# Nanobody design against a bacterial DUF5615 domain-containing protein

Target sequence: MKLLFDENLSPKLPSRLADIFPNSLHVRDVDMKSTVDPIVWDYAKSNDLIIVSKDSDMHDLSLVFGNPPKVIWIRLGNCSTSQVERLLRRDFEAIDLFYQDKYLSLLALA

Starting nanobody, numbered sequentially along the chain: QVQLVESGGGLVQAEGSLRLSCLVSGDVSNIGFMGWYRQAPGKQREFVARIYSNGEIFYADSVRGRFTISKDNSKKTLYLQMGSLQPEDTAVYYCRLLSGRSYWGQGTQVTVSS

This is the structural model for those sequences.
């Protein structure tokens, strides 16, 4: 499983989570500005990336585009990079099942 | 070839204790985590405990405070110390290692009698 982190999340998350999500990227790593951009959705689809964002517009965009790509929506509010990392480690089982499910397009984590 | 072998299961009375072991053999690199899972008859396999390479530990709510996960890197062994065992803890317990892909052990039976 590979993740693509939105601009509002730390660009250090791919390296901090490389032990369980190898080859993950941040939008900065691919010279993109935001996961609300349709170009980012096409990139994630073509590269088997799961979009990770705190932005509620991802929910609406996921409904419009469907999967692929799948979306993880982080609902922590104001949070540190370490809190995001811990959430993704805590909920690894839910993420793993979500990735394998062919119908679900969005997973909300809090 | 990576192999995981669980041991330490058995029959124990309620409120009893057991220690499970999982021996890792073969070449393993870039371990993400090791963990314990269990499957009771007629139920889906469920998460019990996980220890990440960064040392972070997570427990299922049903076992928090009763079970302790630990590892000994020199012996390539994962442990699960199970205390205050109850009949609902009866299951086959599986070891999992995540390293690029998941590896699973054969399981060890734990039976808790009332």
């Amino acid at each position: 499983m590979k993740l693509l982190f939105d601009e509002n999340l730390s660009p250090k998350l791919p390296s901090r989570l490389a032990d369980i999500f190898p080859n993950s990227l941040h939008v900065r790593d691919v010279d993109m500005k935001s996961t609300v951009d349709p170009i980012v959705w096409d990139y994630a689809k073509s590269n088997d990336l799961i979009i990770v964002s705190k932005d509620s517009d991802m929910h609406d965009l996921s409904l419009v585009f469907g999967n692929p790509p799948k979306v993880i929506w982080i609902r922590l509010g104001n949070c540190s990079t370490s809190q995001v990392e811990r959430l993704l480690r805590r909920d690894f089982e839910a993420i793993d099942l979500f990735y394998q499910d062919k119908y679900l397009s969005l997973l909300a984590l809090a | 070839q990576v192999q995981l072998v669980e041991s330490g299961g058995g029959l124990v009375q309620a409120e009893g204790s057991l220690r499970l072991s999982c021996l890792v053999s073969g070449d393993v690199s870039n371990i993400g985590f090791m963990g314990w899972y269990r499957q009771a008859p007629g139920k889906q396999r469920e998460f019990v405990a996980r220890i990440y390479s960064n040392g972070e530990i997570f427990y299922a709510d049903s076992v928090r405070g009763r079970f302790t996960i630990s590892k000994d890197n020199s012996k390539k062994t994962l442990y699960l110390q199970m205390g205050s065992l109850q009949p609902e803890d009866t299951a086959v317990y599986y070891c999992r290692l995540l390293s690029g892909r998941s590896y699973w052990g054969q399981g060890t039976q734990v039976t808790v009698s009332s």

All structures and changes in binding described here were computed rather than measured.

## Round 1

The binder with histidine in place of Gly32, aspartate in place of Arg50 and glutamate in place of Phe58 was expected to bind far less avidly than the starting sequence. In CDR2, Arg50 had formed a salt bridge with target Glu93 and hydrogen bonds to the backbone of Arg89 and Arg90, while Phe58 lay against target Arg86, Arg89 and Arg90. Gly32, in CDR1, only grazed the target. The variant could not be placed reliably, though an acid facing Glu93 was one plausible liability.

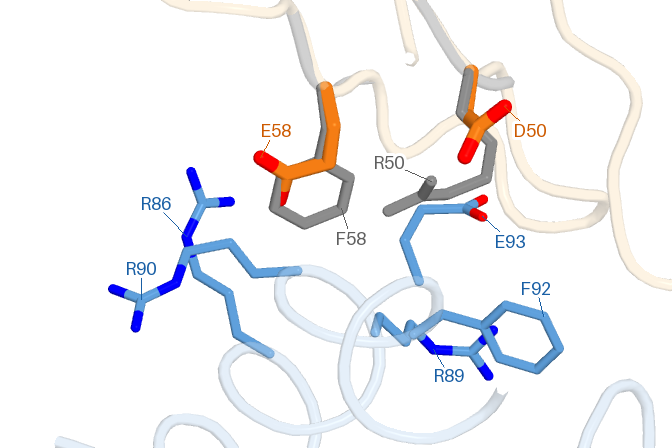
Aspartate 50 and glutamate 58 are overlaid on the parent pose near target Arg86, Arg89, Arg90 and Glu93, with old side chains gray, new ones orange and target residues blue. Each close-up shows one of several predicted models, with close polar atoms joined by dashes; the text goes by what most predictions agree on, which may be fewer bonds.

## Round 2

Benchmarked against the parent sequence, the variant with isoleucine in place of Tyr52 ranked far lower for predicted binding. This CDR2 tyrosine had rested on target Ile20 and Arg89 and hydrogen-bonded to the Arg89 backbone. No dependable pose emerged, perhaps because isoleucine offered Arg89 no polar partner.

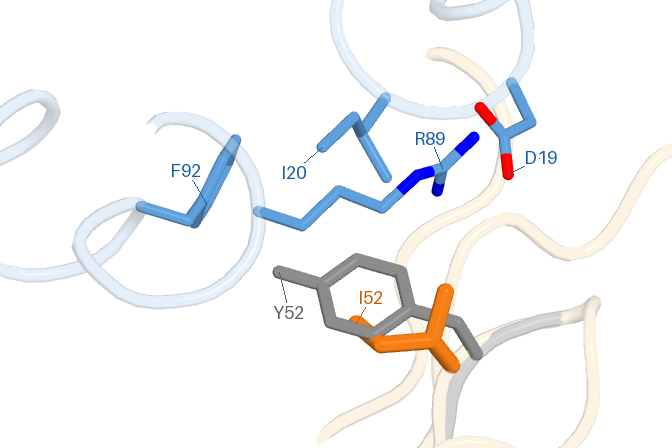
Isoleucine replaces Tyr52 near target Asp19, Ile20 and Arg89.

## Round 3

With lysine in place of Gly32, serine in place of Phe33 and arginine in place of Leu98, the binder's hold was predicted to loosen. Phe33 in CDR1 had contacted target Phe92, and Leu98 in CDR3 both Ile20 and Phe92. Polar side chains probably suited this hydrophobic patch poorly, but the pose was uncertain and no substitution was tested alone.

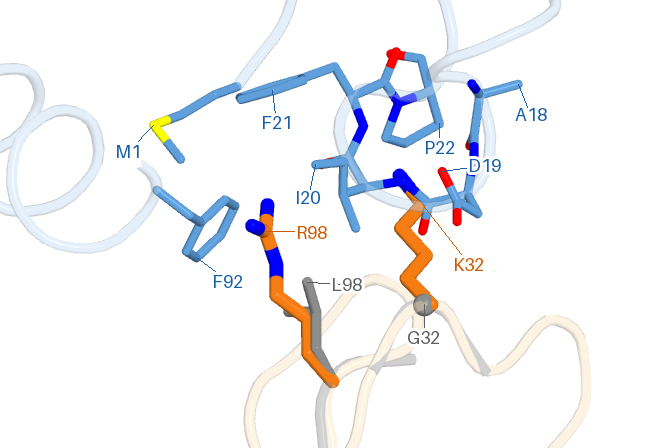
Arginine 98 and lysine 32 are overlaid on the parent pose near target Asp19, Ile20 and Phe92.

## Round 4

Carrying isoleucine in place of Asn30, tyrosine in place of Phe33 and tryptophan in place of Arg96, the binder was modelled to bind far worse than the parent sequence. Asn30 had only brushed target Asp19, whereas Phe33 met Phe92 and the CDR3 arginine paired with target Glu93 and Asp96. Tryptophan could not form those salt bridges, but without a credible pose the cause remained open.

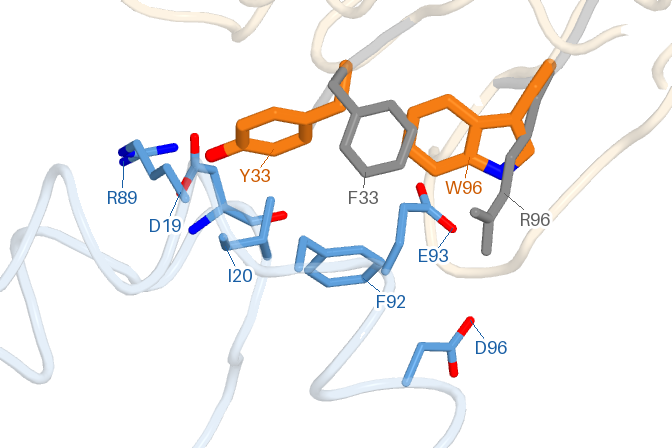
Tryptophan 96 and tyrosine 33 are overlaid on the parent pose near target Phe92, Glu93 and Asp96.

## Round 5

The binder with phenylalanine in place of Leu98 was expected to bind more avidly than the parent sequence. Both side chains contacted target Ile20 and Phe92, so the larger aromatic ring presumably covered the same hydrophobic patch more fully. Phe98 was carried forward.

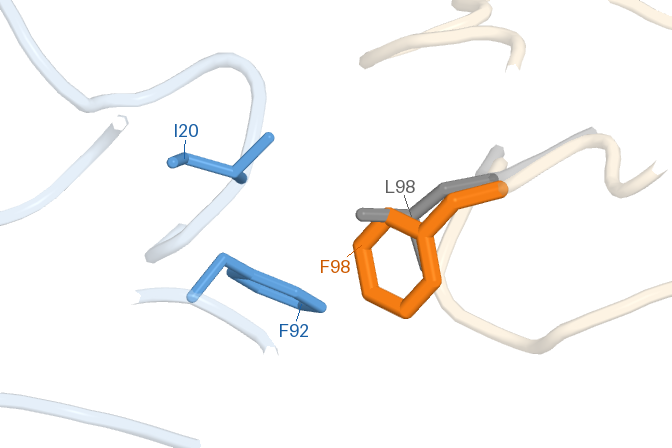
Phenylalanine replaces Leu98 beside target Ile20 and Phe92.

## Round 6

Against the new parent sequence, the variant with glycine in place of Ser53 and proline in place of both Glu56 and Phe58 ranked far lower for predicted binding. Ser53 had hydrogen-bonded to target Asp19, Glu56 sat near the like-charged Glu85, and Phe58 covered Arg86, Arg89 and Arg90. The variant found no reliable pose. Besides removing those side chains, the substitutions may have distorted CDR2.

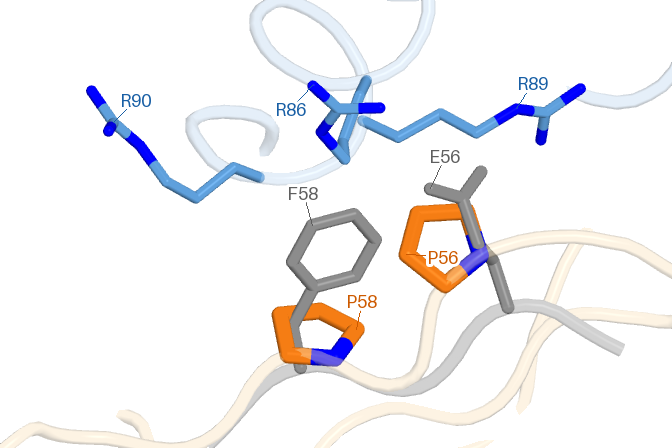
Prolines 56 and 58 are overlaid on the parent pose near target Arg86, Arg89 and Arg90.

## Round 7

With tryptophan in place of Glu56, the binder's hold was predicted to loosen greatly. The substitution removed a negative charge from beside target Glu85, which might have been expected to help, yet the complex could not be modelled with confidence. The contacts did not explain the loss in this parent sequence.

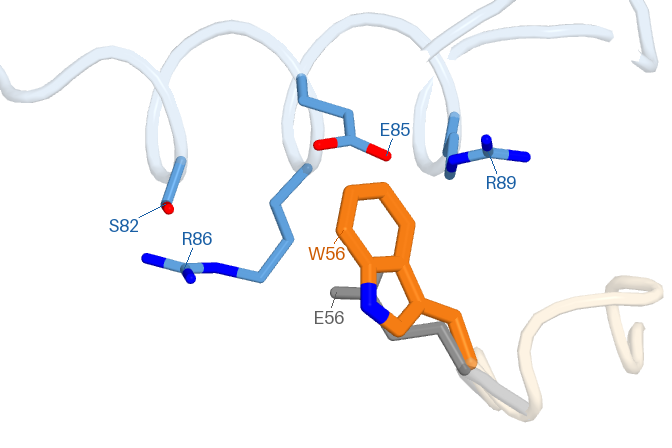
Tryptophan 56 is overlaid on the parent pose near target Glu85, Arg86 and Arg89.

## Round 8

Carrying aspartate in place of Tyr52, the binder was modelled to bind better than the parent sequence. Aspartate traded the tyrosine's packing and backbone hydrogen bond for a salt bridge with target Arg89. Binder Ser53 also settled against target Asp19, while binder Arg96 lost its salt bridge with Glu93. The new charge pair apparently outweighed the losses, and Asp52 was kept.

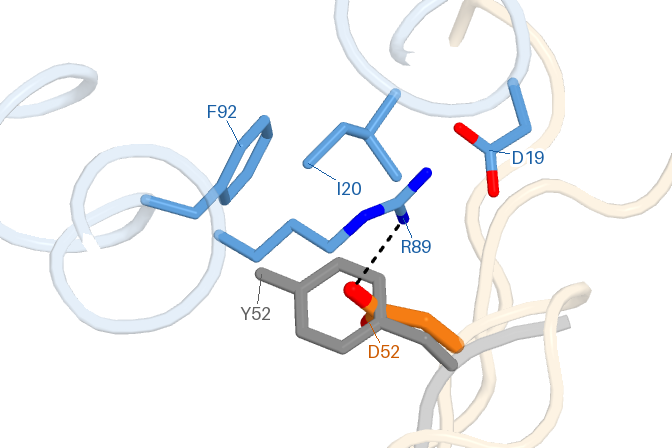
Aspartate replaces Tyr52 near target Ile20 and Arg89.

## Round 9

The binder with aspartate in place of Asn54 was expected to bind far less avidly than the parent sequence. This CDR2 asparagine had lightly touched target Asp19, Glu85 and Arg89. Aspartate gained a salt bridge with Arg89 but brought its charge close to Glu85. That repulsion probably cost more than was gained at an arginine already paired with binder Asp52.

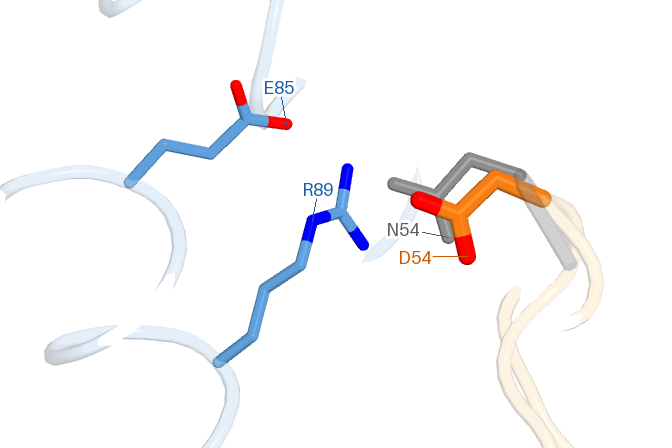
Aspartate replaces Asn54 near target Glu85 and Arg89.

## Round 10

Benchmarked against the parent sequence, the variant with alanine in place of Gly32, asparagine in place of Phe33 and aspartate in place of Glu56 ranked lower for predicted binding. Ala32 made no lasting contact, and Asn33 exchanged packing on target Phe92 for a hydrogen bond to Asp19. Glu56 had bridged target Arg86 and Arg89 in this parent; the shorter aspartate kept only Arg86, though it avoided Glu85.

Elsewhere, binder Asn54 and Gly100 gained hydrogen bonds to target Glu85 and the Asp19 backbone, respectively, and Asp52 packed against Arg89, while Ser53 lost its packing on Asp19. The added polar contacts may not have repaid the loss of an aromatic ring and a salt bridge.

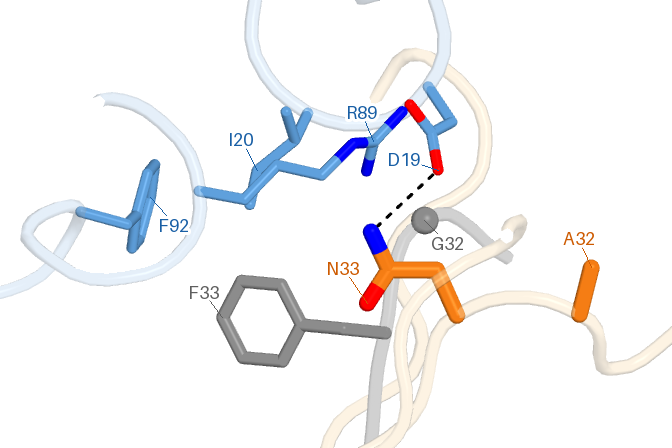
Asparagine 33 and alanine 32 are shown near target Asp19, Ile20 and Phe92.

## Round 11

With asparagine in place of Ser53, the binder's hold was predicted to loosen. Serine had both hydrogen-bonded to and nestled against target Asp19, which asparagine scarcely touched. The small hydroxyl side chain seemed to fit this spot better than a longer amide.

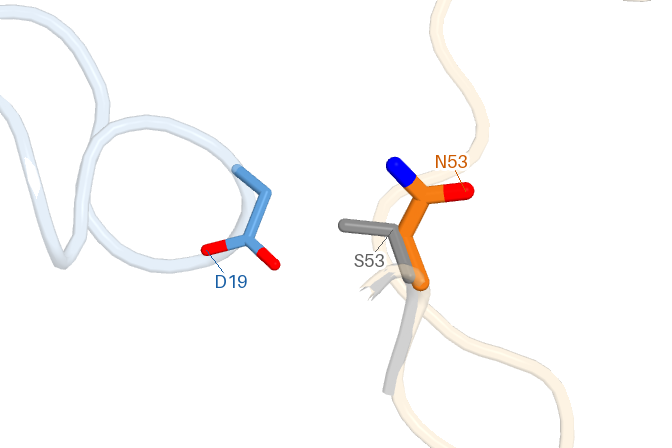
Asparagine replaces Ser53 beside target Asp19.

## Round 12

Carrying arginine in place of both Gly32 and Phe58, and glutamate in place of Asp52, the binder was modelled to bind far worse than the parent sequence. Asp52 had paired with target Arg89, and Phe58 had rested on Arg89 and Arg90. No trustworthy pose remained. Positive charge facing those arginines was a likely liability, although its effect was not isolated.

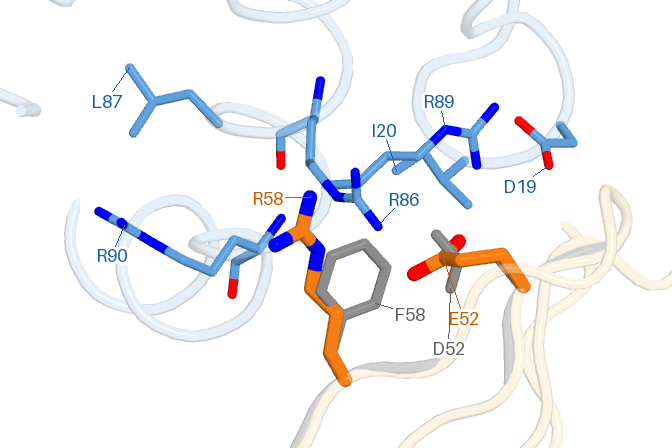
Arginine 58 and glutamate 52 are overlaid on the parent pose near target Arg86, Arg89 and Arg90.

## Round 13

The binder with lysine in place of both Arg50 and Arg96, and tryptophan in place of Glu56, was expected to bind far more avidly than the parent sequence. Lys50 kept the salt bridge with target Glu93 and the hydrogen bond to the Arg89 backbone, added one to the Arg90 backbone, and packed against Arg90 and Glu93. Trp56 gave up the salt bridges with target Arg86 and Arg89 and the repulsion from Glu85, lying across all three instead. Lys96 made no persistent contact, forfeiting the salt bridge with target Asp96.

Binder Phe33 also reached target Ile20 and Asn54 hydrogen-bonded to Glu85, while Ser53 lost its packing on Asp19. The same tryptophan had fared badly in round 7, so its value apparently depended on Asp52, the lysines or both. No single substitution could be credited, and all three were carried forward.

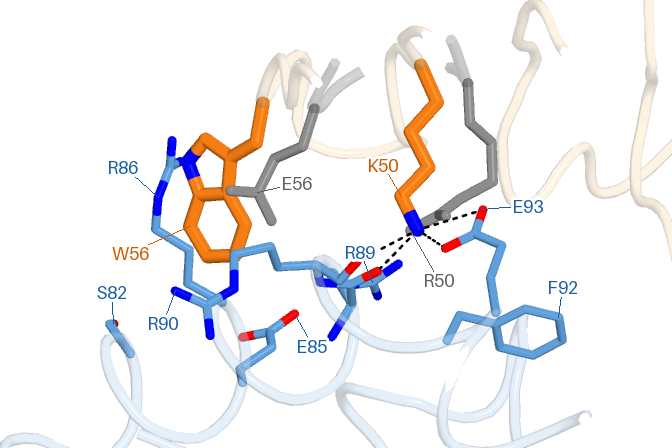
Lysine 50 and tryptophan 56 are shown with target Glu85, Arg86, Arg89, Arg90 and Glu93.

## Round 14

Against this parent sequence, the variant with serine in place of Gly32, asparagine in place of Ile57 and tyrosine in place of Phe98 ranked far lower for predicted binding. Ser32 and Asn57 turned glancing contacts into hydrogen bonds, with target Asp19 and, through backbone, Arg86 respectively. Tyr98 still met target Ile20 and Phe92, but framework Phe47 lost contact with Glu93. Burying a hydroxyl in the hydrophobic patch may have been costly, though the contacts did not account for so large a drop.

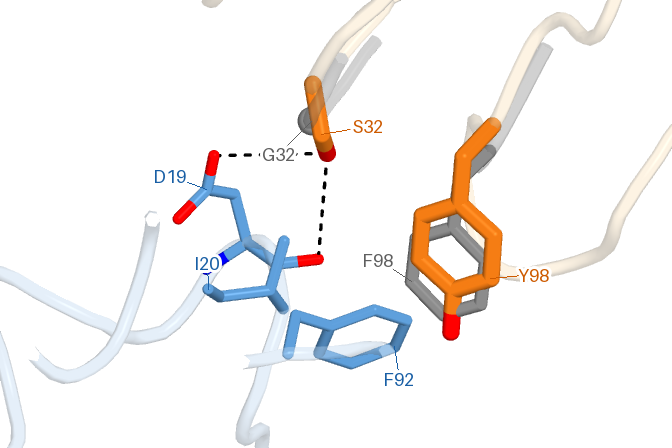
Tyrosine 98 and serine 32 are shown near target Asp19, Ile20 and Phe92.

## Round 15

With proline in place of Phe33, tryptophan in place of Asp52 and arginine in place of Asn54, the binder's hold was predicted to loosen greatly. The original residues had supplied, in turn, packing on target Ile20 and Phe92, the salt bridge with Arg89 and the hydrogen bond to Glu85. The pose became too uncertain to show which loss mattered most.

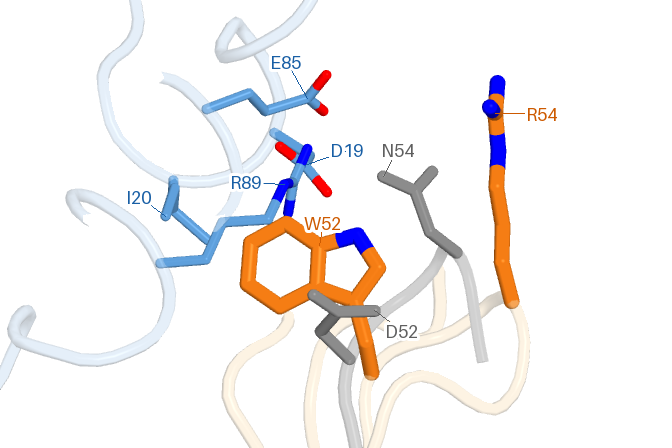
Tryptophan 52 and arginine 54 are overlaid on the parent pose near target Glu85 and Arg89.

## Round 16

Carrying leucine in place of both Phe33 and Phe58, and proline in place of Phe98, the binder was modelled to bind far worse than the parent sequence. Aromatic rings were removed from both the target's Ile20–Phe92 patch and its arginine cluster, and no convincing pose was found. Smaller nonpolar side chains seemed insufficient, at least in combination.

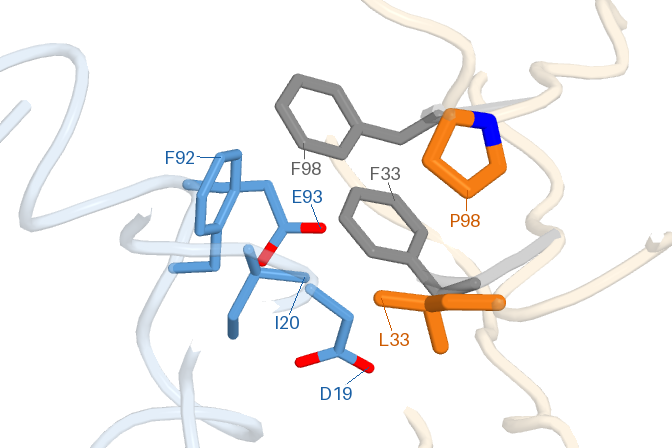
Leucine 33 and proline 98 are overlaid on the parent pose near target Ile20 and Phe92.

## Round 17

The binder with methionine in place of Phe58 was expected to bind far less avidly than the parent sequence. Phenylalanine had lain against target Arg86, Arg89 and Arg90, and this substitution alone left the pose unresolved. A flat ring probably suited these arginines, through packing and possibly cation–π attraction, better than a flexible chain.

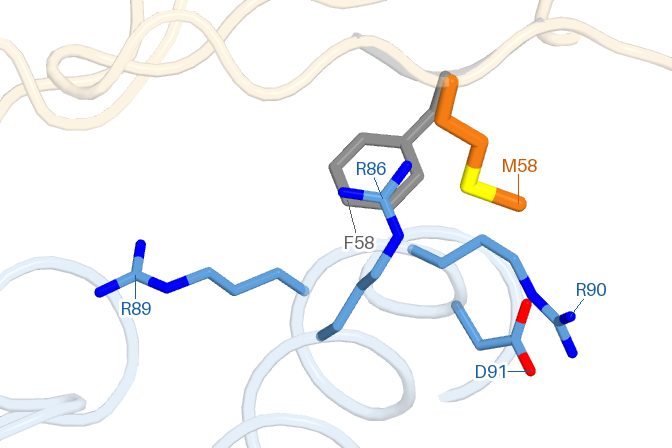
Methionine 58 is overlaid on the parent pose near target Arg86, Arg89 and Arg90.

## What the predictions favored

The best design came from round 13 and carried Lys50, Asp52, Trp56, Lys96 and Phe98. It had a confidently modelled interface and was predicted to bind far better than the starting nanobody.

Final sequence: QVQLVESGGGLVQAEGSLRLSCLVSGDVSNIGFMGWYRQAPGKQREFVAKIDSNGWIFYADSVRGRFTISKDNSKKTLYLQMGSLQPEDTAVYYCKLFSGRSYWGQGTQVTVSS

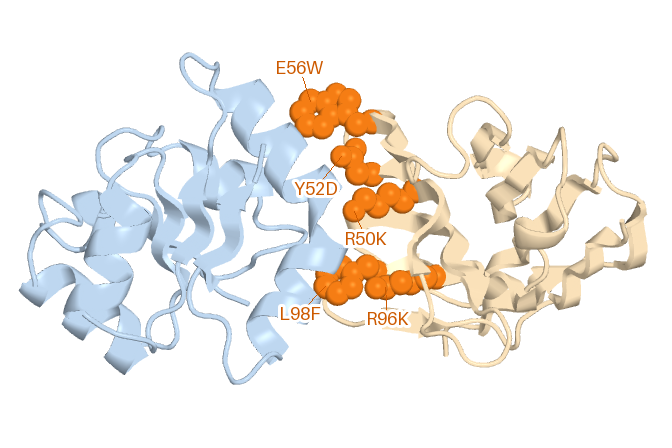
The final complex is shown with the target pale blue, the binder pale orange and the substituted side chains as orange spheres.

The predictions favored aromatic cover on two target surfaces: binder Phe33 and Phe98 on the Ile20–Phe92 loop and helix patch, and Phe58 on the helical Arg86, Arg89 and Arg90. Trp56 extended that cover to Glu85, but was favored only alongside Asp52 and the two lysines.

Around these rings, the preferred binder residues were a short acid at 52 for target Arg89, a small hydroxyl at 53 for Asp19 and a neutral amide at 54 for Glu85. Target Glu93 was met by a positive charge at 50, a hydrogen bond from framework Tyr37 and packing from Phe47. The salt bridges from binder position 96 appeared dispensable.

The predictions argued against an acid at 54, asparagine at 53, isoleucine at 52 and loss of the ring at 58. Every replacement of Gly32 or Phe33 also fared worse, though always among other substitutions. Extra hydrogen bonds or salt bridges did not by themselves improve predicted binding, and seemed poor compensation for lost aromatic packing or a nearby like charge.